The target was the clostridial spore protein YabP: MADEKKRSRHTVSMEERERIRMGGVLEVVSFDEEGVMLETECGLMMIKGTALHMGKLDLDAGEIMIEGLFDSITYSDGALSEKHSFLGKLFR

The starting binder was a nanobody, numbered sequentially along its chain: QLQLVESGGGLVQAGGSMRLSCAASGSIILSVMGWHRQAPGKQRELVAAIAGSITDYDDSVKGRFTISRDNTKNTVYLQMNSLKVEDTAVYYCARKDFFDLEQTYWGQGTQVTVSS

Predicted starting complex, target first:
């Protein structure tokens, strides 16, 4: 089976600054009512806001929906290779 | 304002074990936490880092050291097993907040001395 062809395109859609729907999400690294860190097909993604909560989560499909009041979305170039962790790059 | 206080260092025989602790004055849930070390005459180097569910280790400590955290105590640990003389260094706790990754907060460091 050629599972490499099933990678999701990374997408972000925001509605009313209150809902974000995303595709191409690989992992929820950390989640709190004030912030989210996600590993995505396009790098590490950080979302800041208030009253954040997960409205829908399907990591097998790479899809999530978050609700709340969003302040910012920031990407950080992380390692996309297993040999180069983004954590080490953050401290360098 | 964040304070980081390391503890648990000291003198240990080669082959022994030691656990370091780093207590933070605030929540570490949205932080990248790390342990660095600096031997005399050398540059400070990353030993291990943790954010949420993911960890990273320097190759020289893989299989011997384990980084972990307790979010309810805002504390990060470094379990060091099978210690070698070359692990002798001052160990520093480091913190980066998710929303200010350019700033690093450092502890004052704790000495680890491994004797043969």
């Amino acid at each position: 089976m050629a599972d490499e062809k099933k990678r999701s395109r990374h997408t972000v859609s925001m509605e009313e600054r209150e809902r974000i729907r995303m595709g191409g999400v690989l992992e929820v690294v950390s989640f709190d009512e004030e912030g989210v860190m996600l590993e995505t097909e396009c790098g590490l993604m950080m979302i800041k806001g208030t009253a954040l909560h997960m409205g829908k989560l399907d990591l097998d499909a790479g899809e999530i929906m978050i609700e709340g009041l969003f302040d910012s979305i920031t990407y950080s170039d992380g390692a996309l290779s297993e040999k180069h962790s983004f954590l080490g790059k953050l401290f360098r | 304002q964040l304070q980081l206080v390391e503890s648990g260092g000291g003198l240990v025989q080669a082959g022994g074990s030691m656990r370091l602790s780093c207590a933070a004055s605030g929540s570490i849930i949205l932080s990248v936490m790390g342990w660095h070390r600096q031997a005399p005459g050398k540059q400070r180097e990353l030993v291990a880092a943790i954010a949420g569910s993911i960890t990273d280790y320097d190759d020289s400590v893989k299989g011997r050291f384990t980084i972990s955290r307790d979010n309810t105590k805002n504390t990060v640990y470094l379990q060091m097993n099978s210690l070698k003389v070359e692990d002798t260094a001052v160990y520093y706790c480091a913190r980066k907040d998710f929303f200010d990754l350019e700033q690093t907060y450092w502890g004052q460091g704790t000495q680890v001395t491994v004797s043969s």

All structures and binding outcomes were computed predictions, not measurements.

## Mutant 1

Ala49Gly with Ile54Asp was expected to reduce affinity relative to the starting nanobody, the first template. Binder Ala49 had touched target Leu87 and Phe91, and Ile54 had lain against target Val29, Phe86 and Leu87. No reliable complex emerged, but removing a methyl group and adding a charge probably suited this hydrophobic patch poorly.

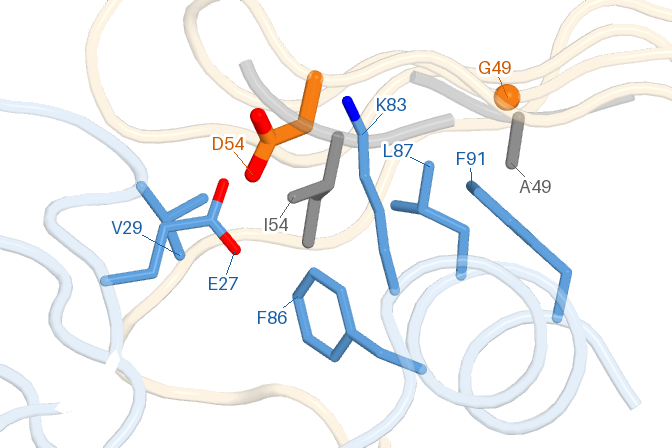
Ile54Asp and Ala49Gly are shown near target Val29, Phe86, Leu87 and Phe91, with old side chains gray, new ones orange and target residues blue. Dashes in these pictures mark polar contacts in a single prediction; the text goes by what most predictions agree on, which may be fewer bonds.

## Mutant 2

Computed binding fell sharply with Ala49Leu and Gly52Arg. Binder Ala49 had fitted against target Leu87 and Phe91, while Gly52 had grazed target Val29 and Ser30. The mutant could not be placed confidently, perhaps because one or both sites lacked room for a larger residue.

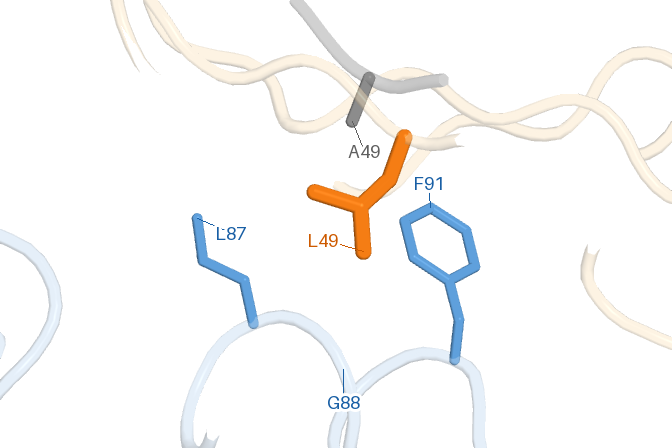
Ala49Leu is shown with target Leu87, Gly88 and Phe91.

## Mutant 3

Gly52Phe with Lys96Tyr was far inferior by the score. Binder Lys96 had rested on target Leu90 and Phe91 and hydrogen-bonded to the Leu90 backbone. The new binding mode was uncertain; losing that flexible side chain or crowding position 52 could have been responsible.

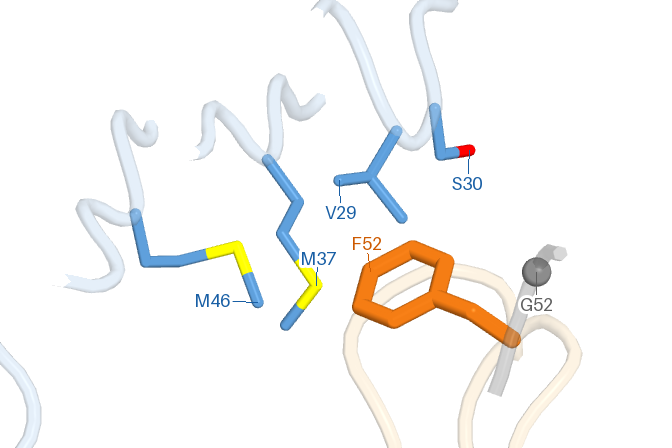
Gly52Phe is shown with target Val29, Ser30, Met37 and Met46.

## Mutant 4

With Ser53Met and Asp56Tyr, computed binding went down. Binder Met53 kept the backbone hydrogen bond to target Val29. Tyr56 lay against target Leu87 and Gly88 but lacked the aspartate's hydrogen bond to the Gly88 backbone. Binder Ile29 also lost its backbone bond to target Ser30, and either loss may have mattered.

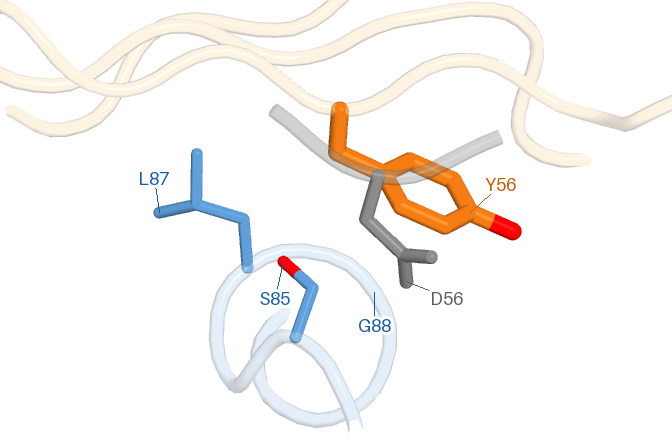
Asp56Tyr is shown with target Ser85, Leu87 and Gly88.

## Mutant 5

Ile29Lys and Asp56Arg were expected to reduce affinity. Binder Ile29 had contacted target Ser30 and Asp32, and Asp56 had met target Leu87 and Gly88. A lysine near an aspartate might seem attractive, but the model was too uncertain to show a salt bridge or explain the decline.

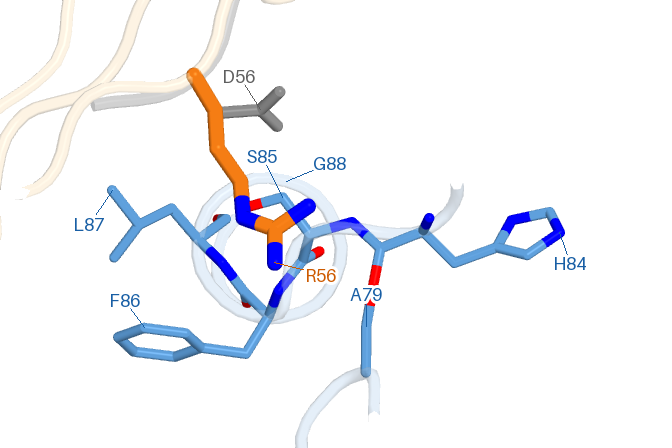
Asp56Arg is overlaid on the template's pose near target Ser85, Leu87 and Gly88.

## Mutant 6

Ala51Leu with Gly52Tyr sent computed binding steeply down. Both original residues had only brushed the target, around its Val29, and the mutant had no dependable pose. Every mutant enlarging Gly52 had now fared badly, suggesting a tight spot, although each carried a second change.

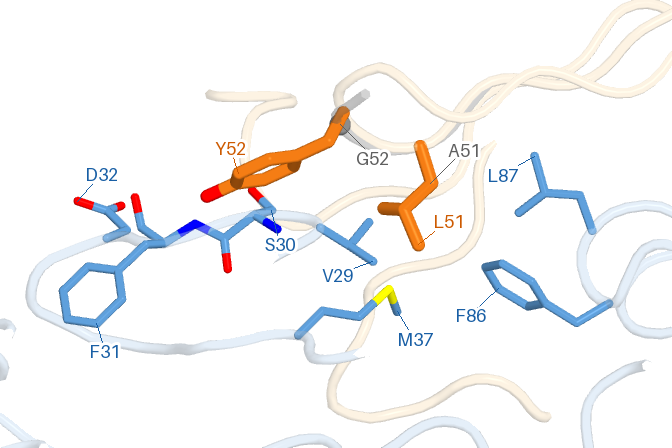
Gly52Tyr and Ala51Leu are overlaid on the template's pose near target Val29, Ser30 and Leu87.

## Mutant 7

Ser53Thr with Phe98Ile was expected to enhance affinity, and this mutant became the template. Binder Ser53 had made a backbone hydrogen bond with target Val29, whereas Thr53 bonded to target Glu27. Phe98 had touched target Ser30 and Met37; Ile98 met target Met37 and Met46, while binder Leu101 lost contact with Met46. The new polar bond or a branched side chain fitting against flexible methionines could have supplied the gain.

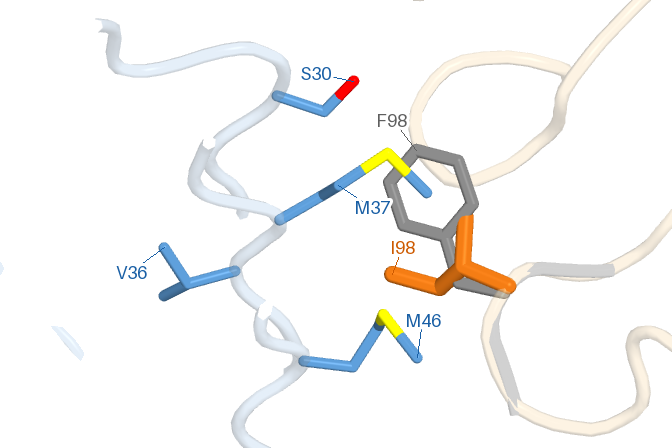
Phe98Ile is shown with target Ser30, Met37 and Met46.

## Mutant 8

Ile50Leu with the reversion Ile98Phe was inferior by the score. Binder residue 50 still only skimmed target Leu87, and Phe98 touched the same two target methionines as Ile98. The contacts did not explain the drop.

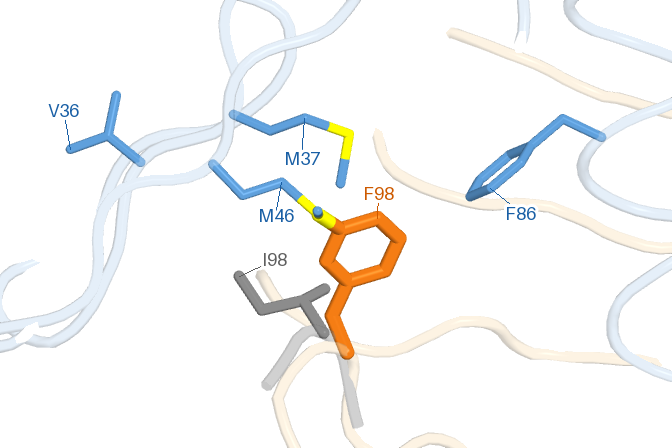
Ile98Phe is shown with target Val36, Met37, Met46 and Phe86.

## Mutant 9

Computed binding went up with Ile50Trp and Asp56Tyr, and both were carried forward. Binder Trp50 remained at the fringe of target Leu87. Tyr56 gave up the aspartate's hydrogen bonds to target Ser85 and Gly88 and lay against Leu87 and Gly88. Nearby, binder Thr53 gained packing against target Glu27 and Val29, and Ile54 against target Lys83, though some contacts elsewhere disappeared. Asp56Tyr had also been part of the unfavorable mutant 4, so the accompanying changes apparently mattered.

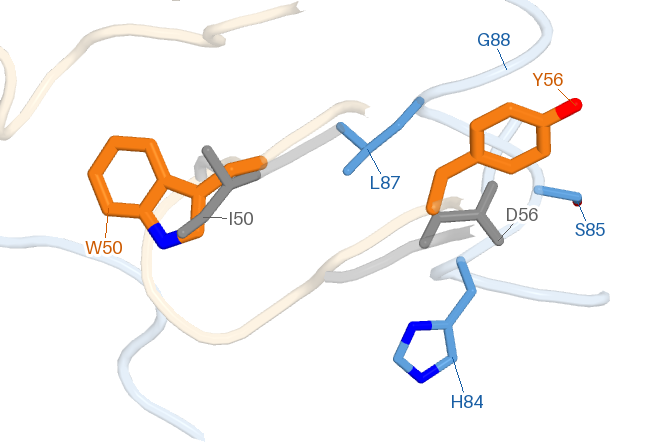
Asp56Tyr and Ile50Trp are shown with target Ser85, Leu87 and Gly88.

## Mutant 10

Lys96His with Phe99Asp was expected to reduce affinity greatly. Binder Lys96 had leaned on target Leu90 and Phe91, and Phe99 had covered target Gly35, Met46, Ile47 and Lys48. No trustworthy complex was predicted. A short, charged aspartate probably could not replace the ring's broad packing, even near a lysine.

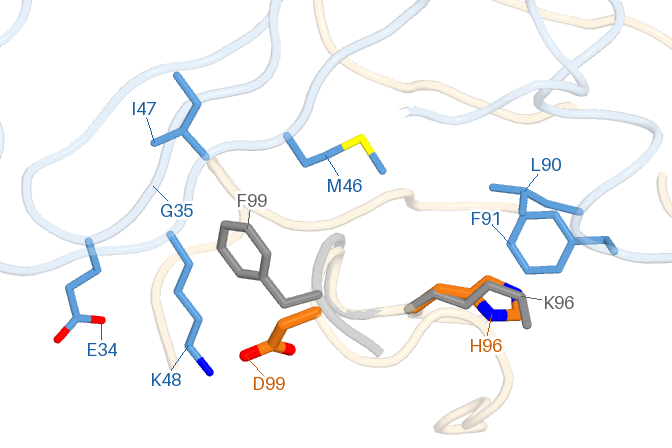
Phe99Asp and Lys96His are overlaid on the template's pose near target Met46, Lys48, Leu90 and Phe91.

## Mutant 11

Val32His and Ala49Glu produced a large drop in computed binding. Binder Val32 had touched target Leu90 and Phe91, and Ala49 target Leu87 and Phe91. The mutant's placement was unresolved, but burying larger polar groups against this greasy helix face would plausibly be costly.

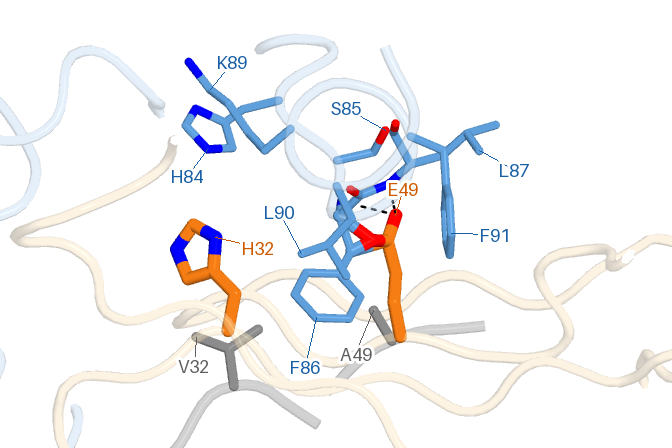
Val32His and Ala49Glu are shown with target Leu87, Leu90 and Phe91.

## Mutant 12

The pair Ile54Tyr and Phe99Asp was much inferior by the score. In this template, binder Ile54 had contacted target Lys83, His84 and Leu87, and Phe99 still covered the strand around target Met46. Neither Phe99Asp mutant gave a reliable pose, which pointed to the ring's importance without isolating it.

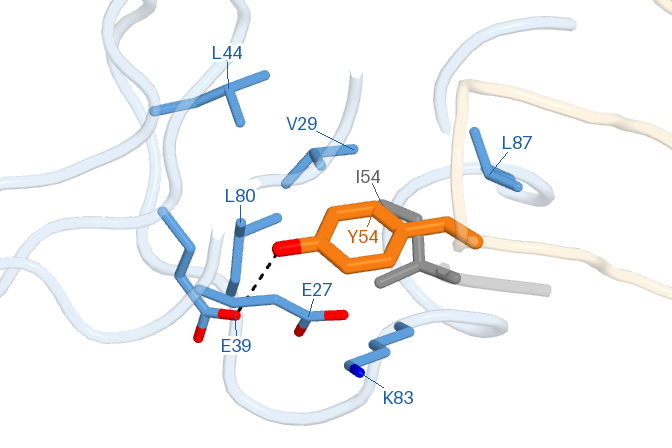
Ile54Tyr is shown with target Val29, Leu44, Lys83 and Leu87.

## Mutant 13

Thr55Leu with Tyr56Leu was superior by the score and became the template. Binder Leu55 lost the threonine's backbone hydrogen bond to target His84 and scarcely reached target Leu87. Leu56 kept contact with Leu87 but not with target Gly88. Meanwhile, binder Val32 and Leu101 both gained contact with target Phe86, so the benefit may have come from hydrophobic packing away from the changed sites.

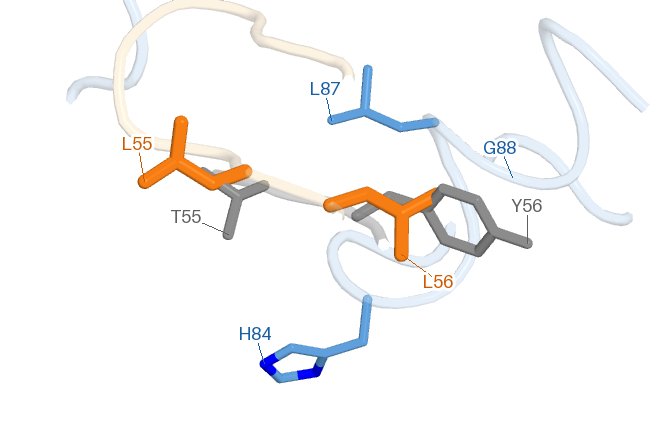
Tyr56Leu and Thr55Leu are shown with target His84, Leu87 and Gly88.

## Mutant 14

Leu30Arg and Ile98Phe lowered computed binding markedly. Binder Leu30 had rested on target Asp32, Glu34 and Gly35, and Arg30 formed salt bridges with both acids. However, Phe98 traded target Met46 for Ser30, binder Thr53 lost its hydrogen bond to target Glu27, and binder Val32 left target Phe86. Salt bridges require charged groups to shed water, and these apparently did not offset the losses.

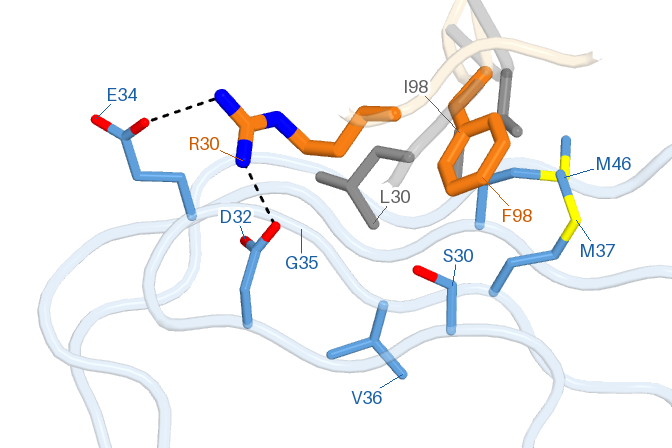
Leu30Arg and Ile98Phe are shown with target Ser30, Asp32, Glu34, Met37 and Met46.

## Mutant 15

Ala94Leu with Leu101Asp was expected to reduce affinity substantially. Binder Ala94 had touched target Phe91, and Leu101 target Phe86 and Leu90. Without a credible model of the complex, crowding at 94 and a charge against nonpolar residues at 101 both remained possible causes.

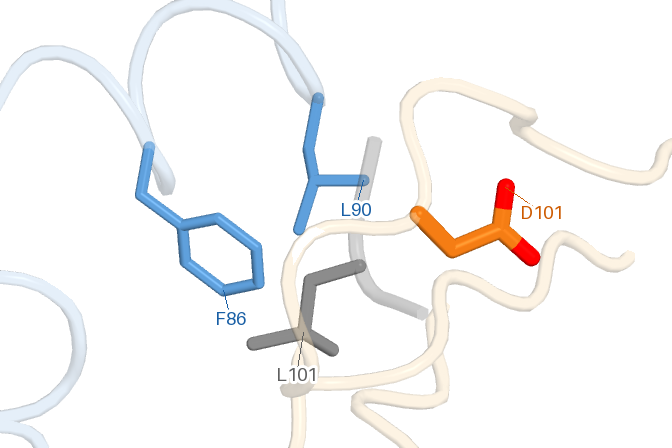
Leu101Asp is shown with target Phe86 and Leu90.

## Mutant 16

Gly34Met plus Ile54Tyr proved far inferior by the score. Binder Met34 pressed on target Phe91, which glycine had hardly reached, but binder His36 lost that contact and Ala49 lost target Leu87. Tyr54 exchanged target Leu44 and Lys83 for Leu90 and Phe91, and hydrogen-bonded to target Glu39. The added bulk may have displaced the target helix from a better fit.

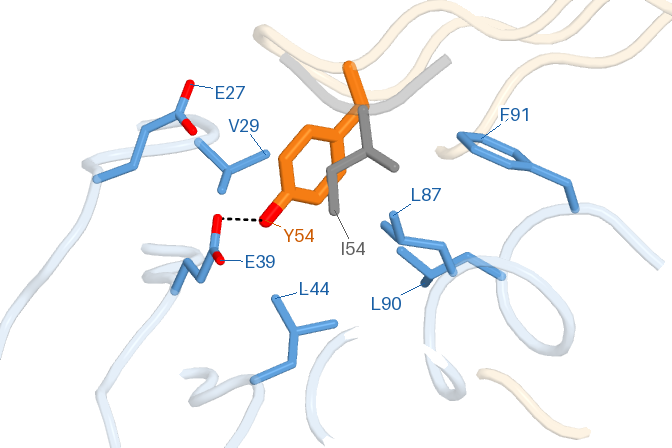
Ile54Tyr is shown with target Val29, Glu39, Leu87, Leu90 and Phe91.

## Mutant 17

Computed binding went down with Ile54Trp and Leu55Tyr. Binder Trp54 hydrogen-bonded to target Glu27 and reached target Glu39, Ala79 and Phe86, but lost the isoleucine's contact with Leu87. Tyr55 stayed peripheral. Binder Thr53 lost its packing against target Glu27 and Val29, suggesting that the large ring gained contacts at its neighbor's expense.

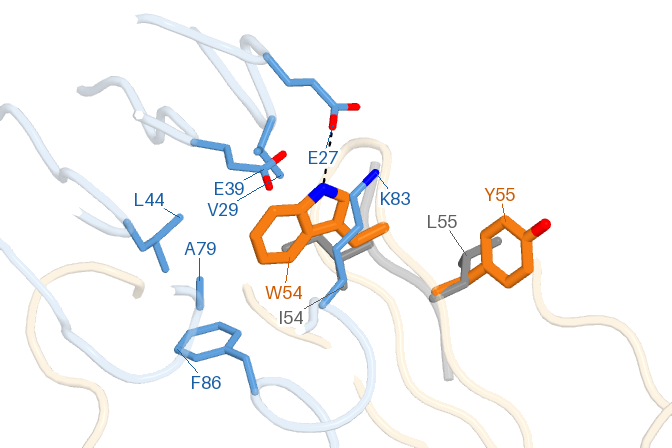
Ile54Trp and Leu55Tyr are shown with target Glu27, Val29, Glu39, Leu44 and Phe86.

## What the predictions favored

The best design was mutant 13, carrying Ile50Trp, Ser53Thr, Thr55Leu, Asp56Leu and Phe98Ile. Its interface was confidently modelled, and its computed binding was far above the starting nanobody's.

Its sequence was: QLQLVESGGGLVQAGGSMRLSCAASGSIILSVMGWHRQAPGKQRELVAAWAGTILLYDDSVKGRFTISRDNTKNTVYLQMNSLKVEDTAVYYCARKDIFDLEQTYWGQGTQVTVSS

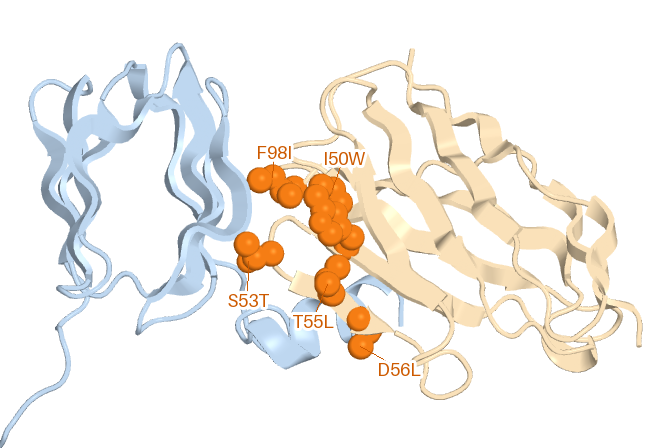
The final complex is shown with the target pale blue, the binder pale orange and side chains that differ from the start as orange spheres.

The predictions favored a largely nonpolar cradle for the target helix bearing Phe86, Leu87, Leu90 and Phe91. The binder supplied it through small alanines at 49 and 94, aliphatic Val32, Leu46, Ile54, Leu56 and Leu101, and packing from His36 and Lys96.

Along the target's strands, they favored binder Thr53 for hydrogen bonds to target Glu27 and Val29, branched Ile98 against target Met37 and Met46, and aromatic Phe99 across target Gly35 and Met46 to Lys48. Binder Ile29 and Leu30 remained aliphatic beside target Asp32.

Because changes came in pairs, individual preferences were inferences. Within that limit, the predictions argued against added bulk at binder positions 34, 49, 52 and 94, aromatic rings at 54, acidic residues at 49, 54, 99 and 101, and trading established packing for salt bridges at 30.